# Minibinder against a bacterial diguanylate cyclase: swap by swap

The target is a diguanylate cyclase from Bacteria, possibly one domain of it. Enzymes of this class make the signalling molecule cyclic di-GMP.

Target: MIVAPTPPNEEERLGALRGFDILDTPAEKAFDDLVRLALYICETPIAAVSFVDKDRQWFKSKVGWGVPETKRDISFCAHAITLPNETLIVPDASLDARFSDNPLVTGEPKIRFYAGAPLVTEDGYVLGTLCVIDHVPKELTAAQTKALEVLRNQVMRELELHRKNLELAEANKKLEQARLDLSEEDTRH

Starting binder, 63 residues: SDEEDEEARELASQFSSADLRLAIAGQKKSLARFLERYGGSDVAIIANYRKIIRQLERVLRAQ

In silico complex, binder last:
Amino acid sequence: MIVAPTPPNEEERLGALRGFDILDTPAEKAFDDLVRLALYICETPIAAVSFVDKDRQWFKSKVGWGVPETKRDISFCAHAITLPNETLIVPDASLDARFSDNPLVTGEPKIRFYAGAPLVTEDGYVLGTLCVIDHVPKELTAAQTKALEVLRNQVMRELELHRKNLELAEANKKLEQARLDLSEEDTRH
Amino acid sequence: SDEEDEEARELASQFSSADLRLAIAGQKKSLARFLERYGGSDVAIIANYRKIIRQLERVLRAQ
Repeated sequence: MIVAPTPPNEEERLGALRGFDILDTPAEKAFDDLVRLALYICETPIAAVSFVDKDRQWFKSKVGWGVPETKRDISFCAHAITLPNETLIVPDASLDARFSDNPLVTGEPKIRFYAGAPLVTEDGYVLGTLCVIDHVPKELTAAQTKALEVLRNQVMRELELHRKNLELAEANKKLEQARLDLSEEDTRH
Repeated sequence: SDEEDEEARELASQFSSADLRLAIAGQKKSLARFLERYGGSDVAIIANYRKIIRQLERVLRAQ
């Protein structure tokens, strides 16, 4: 098993990830719908949106995957985030020197096929992946790979919308407090 | 369930019946390959393949 190298911009990458305030949030239909489309189009029994935190891989959305997180060191996603400009495709993990001794390959869930399209911010930080996984070796068609990458772009739009909604809620909260403060100031005068 | 039926109707509007049949065949092919190579002892993996196949079949029937 080869542990993925830490990206050269890791401190900034983690800052960007935490700035989205997405970690440990409840499931959302918008992400679940995209994950299910990826699963159907790519014809796999497992699909997920995952984020690579400092020490863990955490799943915002998952189908066919039984745990909310794994250690970063055993994640396929940790390798995928080192490749910001391409989808990481592993046709048979049991034959890949990076993964053949990985506990997710040698034990449950017995991963064989992995494809992970990177979630890249406008500033170029890679936060995680939209991925599809199978227990048998597989190759995606060009159409399936393109669809996965299009769906990855939609996941990034949902992530940006999530951040914008939080920013708007905070701005509205500050505006309401300012209205209250002005009301109290007027009554003193 | 009612939730599964609502999901099936939503997805039925997004895929042709031909695309759904290909997706079902793809899952069945992977399950058959898994069973041939590893047998039937991995009950959780097999159950997940079958769950996905049933979900897709439900979507196809909703068309």

Every structure and every binding outcome on this page is computed; nothing here has been measured.

The site on the target combines a helix, two strands and nearby loops. The helix offers charged K29, D33 and R36, then greasier L37, L39, Y40 and I41. T44 and P45 follow in a loop. R112 and D134 sit in strands, with K110 and the H135–K138 stretch in loops beside them.

The binder is three helices. In the starting pose, helix 1 runs along the target's helix: E7 pairs with R36, E10 with K29, and L11 rests on Y40. F15, in the loop after it, covers L37, Y40 and I41. Helix 2 reaches the loops and strands through Q27, S30, R33, F34 and Y38. Helix 3 adds I45, N48, Y49, I52 and L56, mostly around P45, H135 and Y40.

"The template" means the running best, which at first is the starting design. Each variant is built on it and compared with it.

## 1. G26V/F34S

Both swaps are in helix 2. G26 makes only slight contact with target E43, while F34 lies against H135 and V136. Binding to the target under G26V/F34S is predicted to be severely impaired, so the template stays. The model gives no reliable pose, so the new contacts can't be read. Losing the aromatic ring at 34 is a plausible cause, but G26V changes alongside it and the two can't be separated.

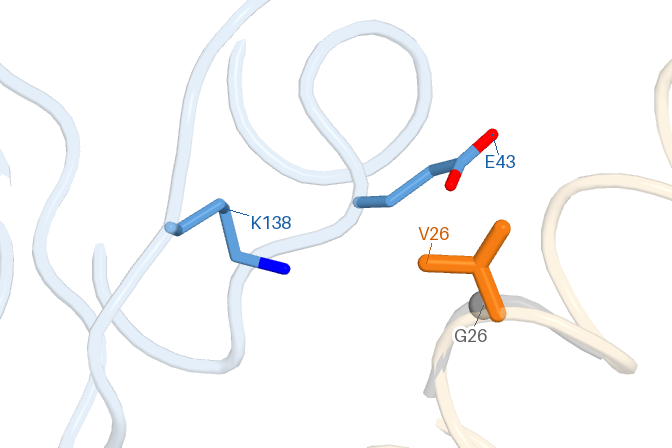
G26V, orange over the old gray glycine, laid onto the earlier design's pose, with target residues E43 and K138 in blue. The close-ups each come from a single predicted structure, whose polar contacts are dashed; the text follows the consensus of the predictions, so the two can differ.

## 2. F34L

This variant changes F34 alone, the helix 2 ring resting on target H135 and V136. For the F34L variant, we'd expect binding to be much weaker than the template's, and the swap is dropped. L34 still meets V136 but loses H135. The likely reason is that leucine is smaller and has no aromatic face to offer the histidine.

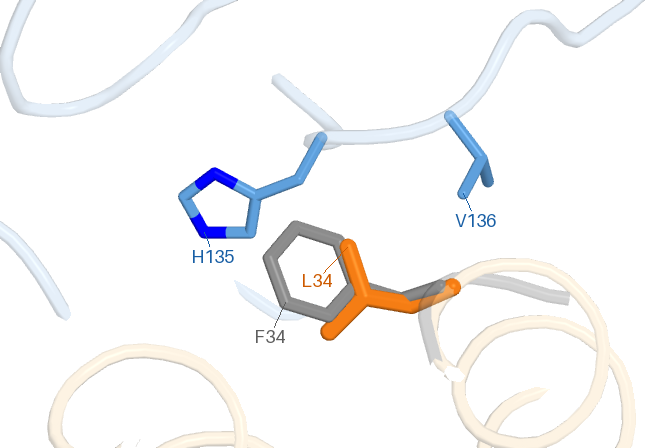
F34L beside target residues H135 and V136.

## 3. F34W

The same phenylalanine, with the same two target neighbors, now becomes a larger aromatic. Against the template, F34W is predicted to leave the binder far poorer, and it is not kept. W34 holds H135 and V136 and adds K110, but the salt bridge from binder D42 to K110 disappears. Tryptophan's extra bulk probably disturbs that charge pair.

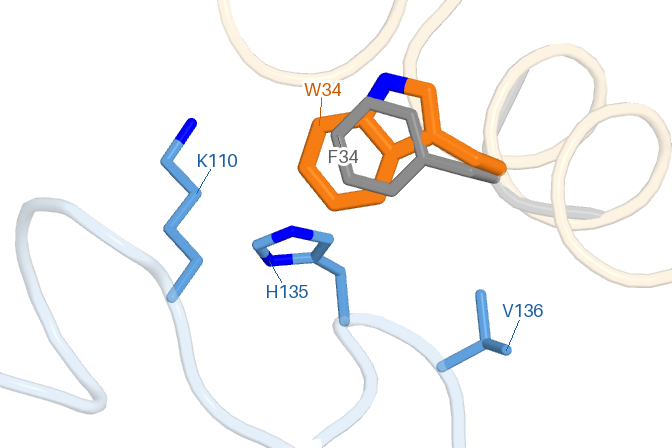
F34W beside target residues K110, H135 and V136.

## 4. F15Y/I45L

F15, in the loop after helix 1, covers target L37, Y40 and I41; I45, in helix 3, touches H135. The entry for F15Y/I45L lists its predicted effect on binding as strongly unfavorable, and the template stands. Y15 loses I41, whereas L45 gains P109 and K110, and binder R37 now reaches P137. One inference is that tyrosine's hydroxyl suits this greasy patch poorly, though I45L may share the blame.

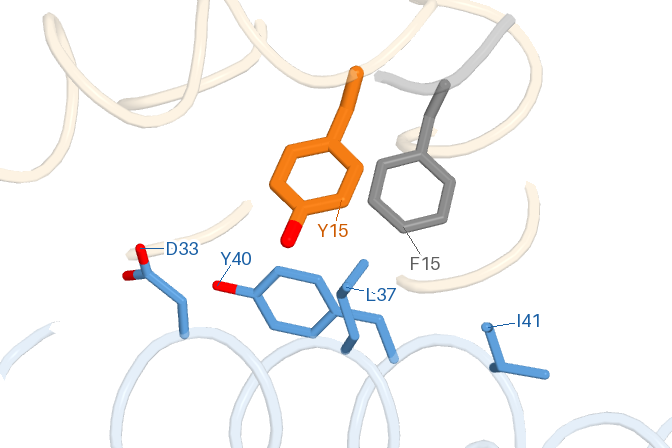
F15Y beside target residues D33, L37, Y40 and I41.

## 5. I52L

I52, in helix 3, sits against target L39 and P45. Leucine has the same size and greasiness but branches differently. All told, the I52L variant is predicted to bind the target more weakly, and I52 stays. L52 keeps both neighbors, and binder R37 gains P137. The contacts don't explain the loss; a poorer fit of the side chain's shape is only a guess.

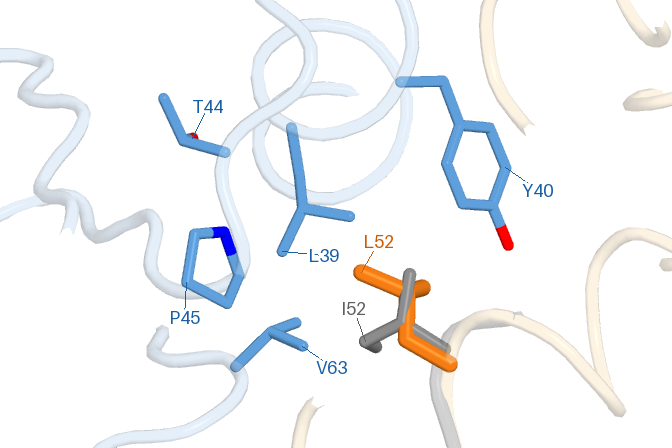
I52L beside target residues L39, Y40, T44, P45 and V63.

## 6. E10R/N48M

E10, in helix 1, forms a salt bridge with target K29 but lies near like-charged D33. N48, in helix 3, hydrogen-bonds to the backbone of P45. Binding to the target under E10R/N48M is predicted to be badly impaired, and neither swap is carried forward. R10 reverses the pattern, pairing with D33 and crowding K29. M48 touches G64 but can't replace the asparagine's hydrogen bond, and binder R33 loses V136. The lost polar contact probably hurts, but the pair leaves each swap's share open.

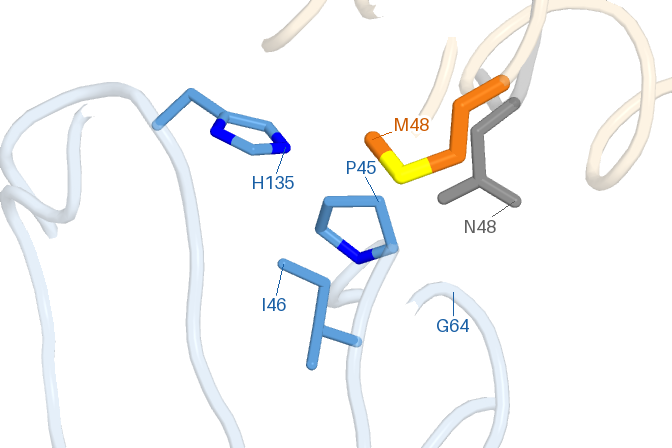
N48M beside target residues P45, I46, G64 and H135.

## 7. R33Q/Y49L

R33, in helix 2, touches target V136 and hydrogen-bonds to the backbone of P137. Y49, in helix 3, covers P45 and H135 and hydrogen-bonds to D134. For the R33Q/Y49L variant, we'd expect binding to be far weaker than the template's, which remains in place. Q33 keeps V136 and L49 keeps P45 and H135, but both hydrogen bonds are gone. Binder I45 gains P109. Losing two polar contacts at once is the likely reason, with no way to rank them.

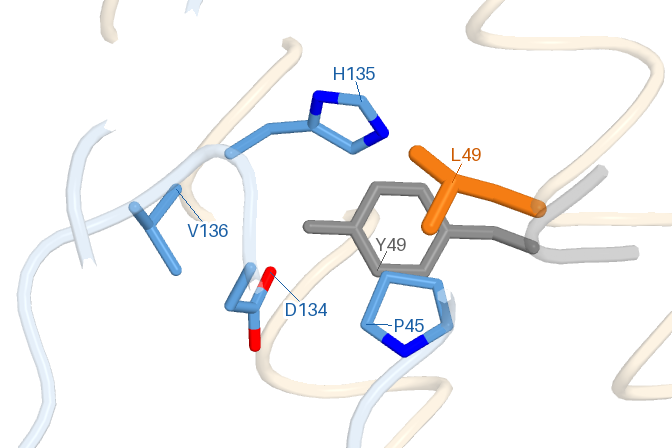
Y49L beside target residues P45, D134, H135 and V136.

## 8. F34T

Position 34, set against target H135 and V136, now takes a small, partly polar side chain. Against the template, F34T is predicted to leave a poorer binder, so F34 stays. T34 only grazes V136 and no longer meets H135. Too little greasy surface is the probable cause. Still, the predicted loss is milder than for F34L or F34W, which keep more contact, so contact alone doesn't set the order.

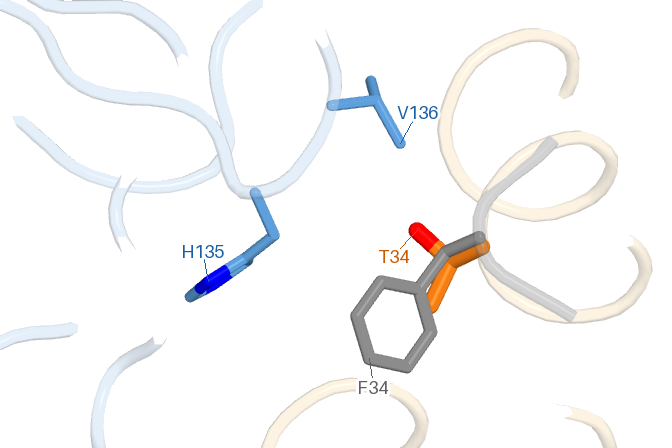
F34T beside target residues H135 and V136.

## 9. F34L/A44M

F34L returns with a second swap, A44M in helix 3. F34 holds target H135 and V136; A44 has only a passing contact with E108. The entry for F34L/A44M lists its predicted effect on binding as strongly unfavorable, and the template is unchanged. L34 now meets H135 and V136 only lightly, and M44 finds no steady partner on the target. The loss at 34 fits F34L alone; what A44M adds is unclear.

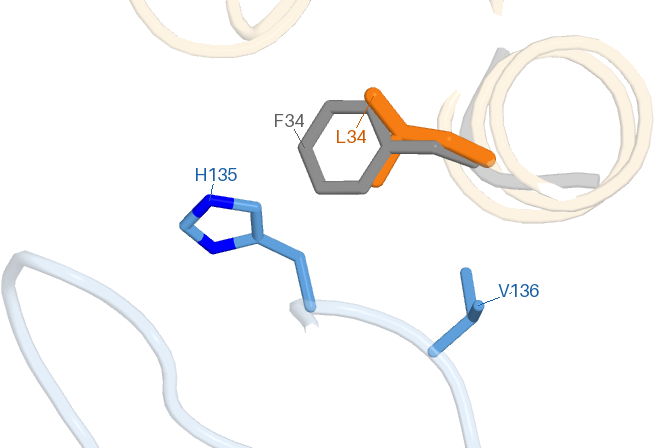
F34L, from the variant that also carries A44M, beside target residues H135 and V136.

## 10. L22D

L22, in helix 2, makes slight contact with target E43. The swap puts an acid near an acid. All told, the L22D variant is predicted to bind the target about equally well, and the template is kept. D22 still only brushes E43, while the salt bridge between binder E7 and R36 is lost. Position 22 probably sits too far out on the edge for its charge to matter much.

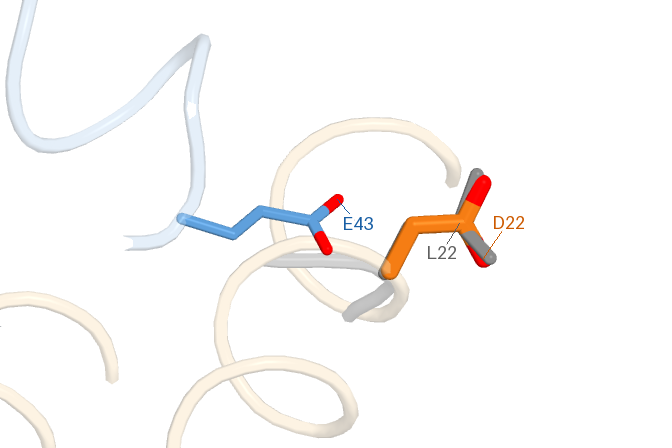
L22D beside target residue E43.

## 11. S30F/I52L

S30, in helix 2, hydrogen-bonds to target D134 and K138; I52, in helix 3, rests on L39 and P45. Binding to the target under S30F/I52L is predicted to be severely impaired, and the template holds. No dependable pose comes out, so new contacts can't be described. I52L alone is already predicted to be weaker. Phenylalanine can't make serine's hydrogen bonds and is much bulkier, which may account for the larger drop.

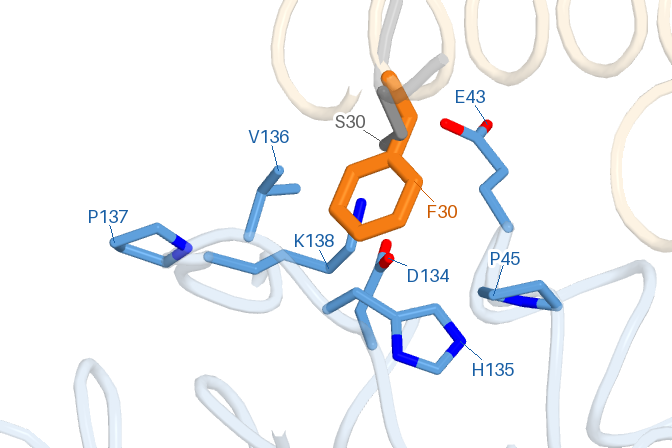
S30F laid onto the earlier design's pose, with target residues E43, P45, D134, H135, V136, P137 and K138.

## 12. Q27Y

Q27, in helix 2, hydrogen-bonds to the backbone of target T44. For the Q27Y variant, we'd expect binding to be stronger than the template's, and Q27Y becomes the new template. Y27 keeps the T44 backbone bond, adds one to the backbone of L39, and lies against Y40, E43 and T44. Binder E7 gains a hydrogen bond to Y40, Q14 meets L37, and I52 trades L39 for Y40; R33 loses V136. Tyrosine probably helps by pairing a broad ring with a polar hydroxyl.

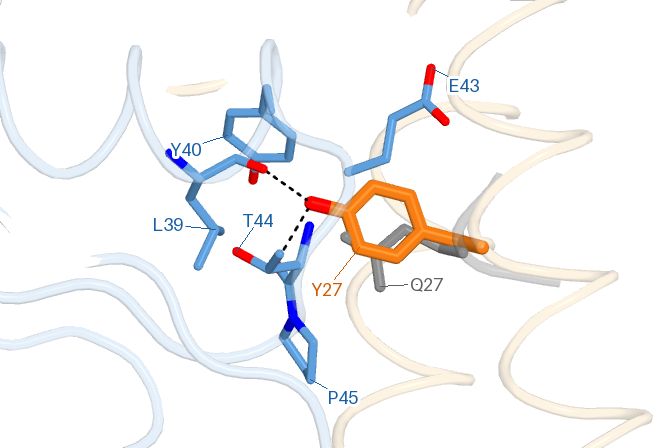
Q27Y beside target residues L39, Y40, E43, T44 and P45.

## 13. F15W/G26A

On the Q27Y template, F15 still covers target L37, Y40 and I41, and G26 slightly touches E43. Against that template, F15W/G26A is predicted to leave a poorer binder, and Q27Y remains the base. The whole pose moves: W15 sits on K146, E149 and V150, and A26 on A143. Tryptophan may be too large for the original pocket, but G26A could also contribute to the shift.

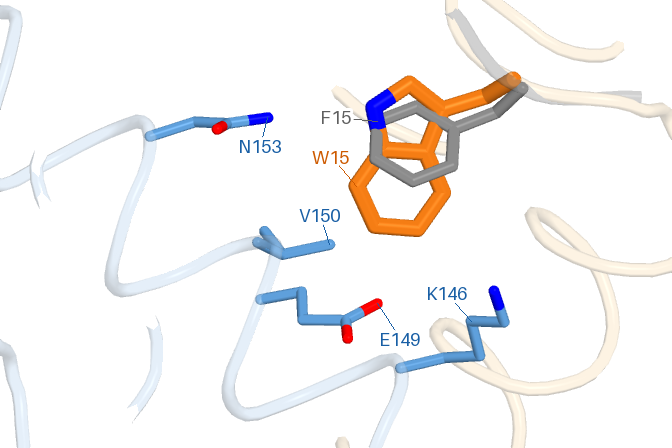
F15W, with the old binder laid onto the new pose, and target residues K146, E149, V150 and N153.

## 14. N48L/Y49F

Both swaps are in helix 3 and remove polar groups. N48 hydrogen-bonds to the backbone of target P45; Y49 covers P45 and H135 and hydrogen-bonds to D134. The entry for N48L/Y49F lists its predicted effect on binding as strongly unfavorable, so the Q27Y template stays. The pose changes again, with L48 against D33 and L37, and F49 against L37 and Y40. Without those polar anchors the helix probably loses its place, though the two swaps can't be told apart.

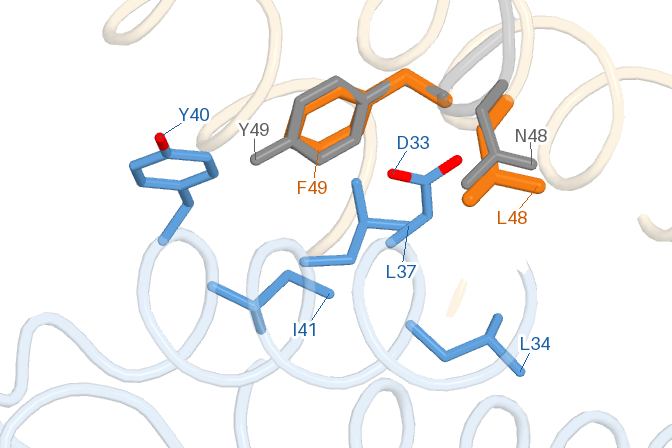
Y49F and N48L, with the old binder laid onto the new pose, and target residues D33, L34, L37, Y40 and I41.

## 15. L11V/Q14L

Both swaps are in helix 1. L11 rests on target Y40, and Q14 on L37. All told, the L11V/Q14L variant is predicted to bind the target more strongly, and it becomes the template. V11 touches D33, R36, L37 and Y40, while L14 only skims L37. Binder E4 gains a salt bridge with R36 and A8 rests on R36. In exchange, E7 loses R36 and its bond to Y40 and ends up near like-charged D32, and Y27 loses Y40. A closer approach by helix 1 would fit this, but neither swap can claim the credit alone.

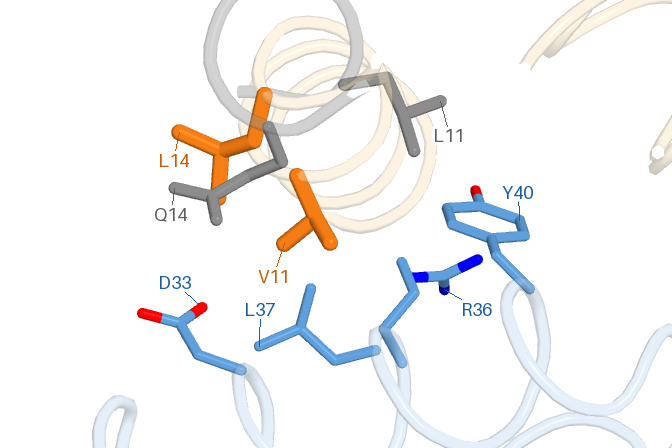
L11V and Q14L beside target residues D33, R36, L37 and Y40.

## The final design

The best design carries Q27Y, L11V and Q14L, and is predicted to bind far more strongly than the starting one.

Final binder: SDEEDEEAREVASLFSSADLRLAIAGYKKSLARFLERYGGSDVAIIANYRKIIRQLERVLRAQ

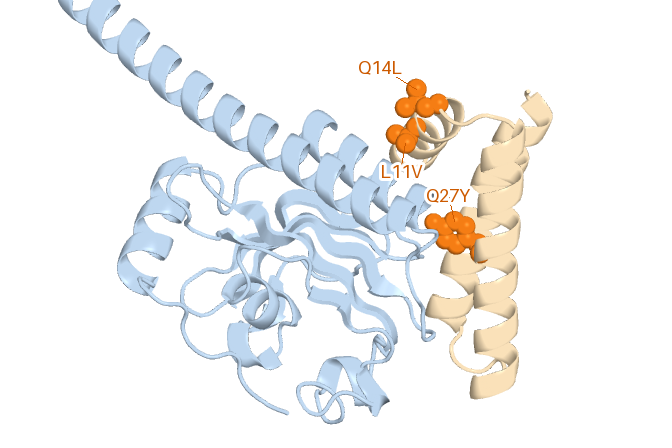
The whole final complex, target in pale blue and binder in pale orange, with the side chains that differ from the start as orange spheres.

## What this target wants from a binder

The predictions favor a phenylalanine at 34, against H135 and V136: leucine, tryptophan and threonine each do worse alone, and serine fails alongside G26V. At 27 they favor tyrosine, which combines ring contact with hydrogen bonds to the backbone of L39 and T44. At 52, isoleucine is preferred to leucine, for reasons the contacts don't show.

Other lessons are less certain because the swaps came in pairs. Keeping F15 on the L37, Y40 and I41 patch looks wise, as do polar N48 and Y49 near P45 and D134, R33 at P137, and small, polar S30 by D134 and K138. E10 opposite K29 is reasonable, but its reversal was never tested alone. Along helix 1, V11 and L14 are favored together, with E4 pairing with R36.

What to avoid is extra bulk at 34, and probably at 15 and 30, and the loss of hydrogen-bonding side chains in helix 3. Position 22 appears tolerant, so it matters less than the residues facing the site.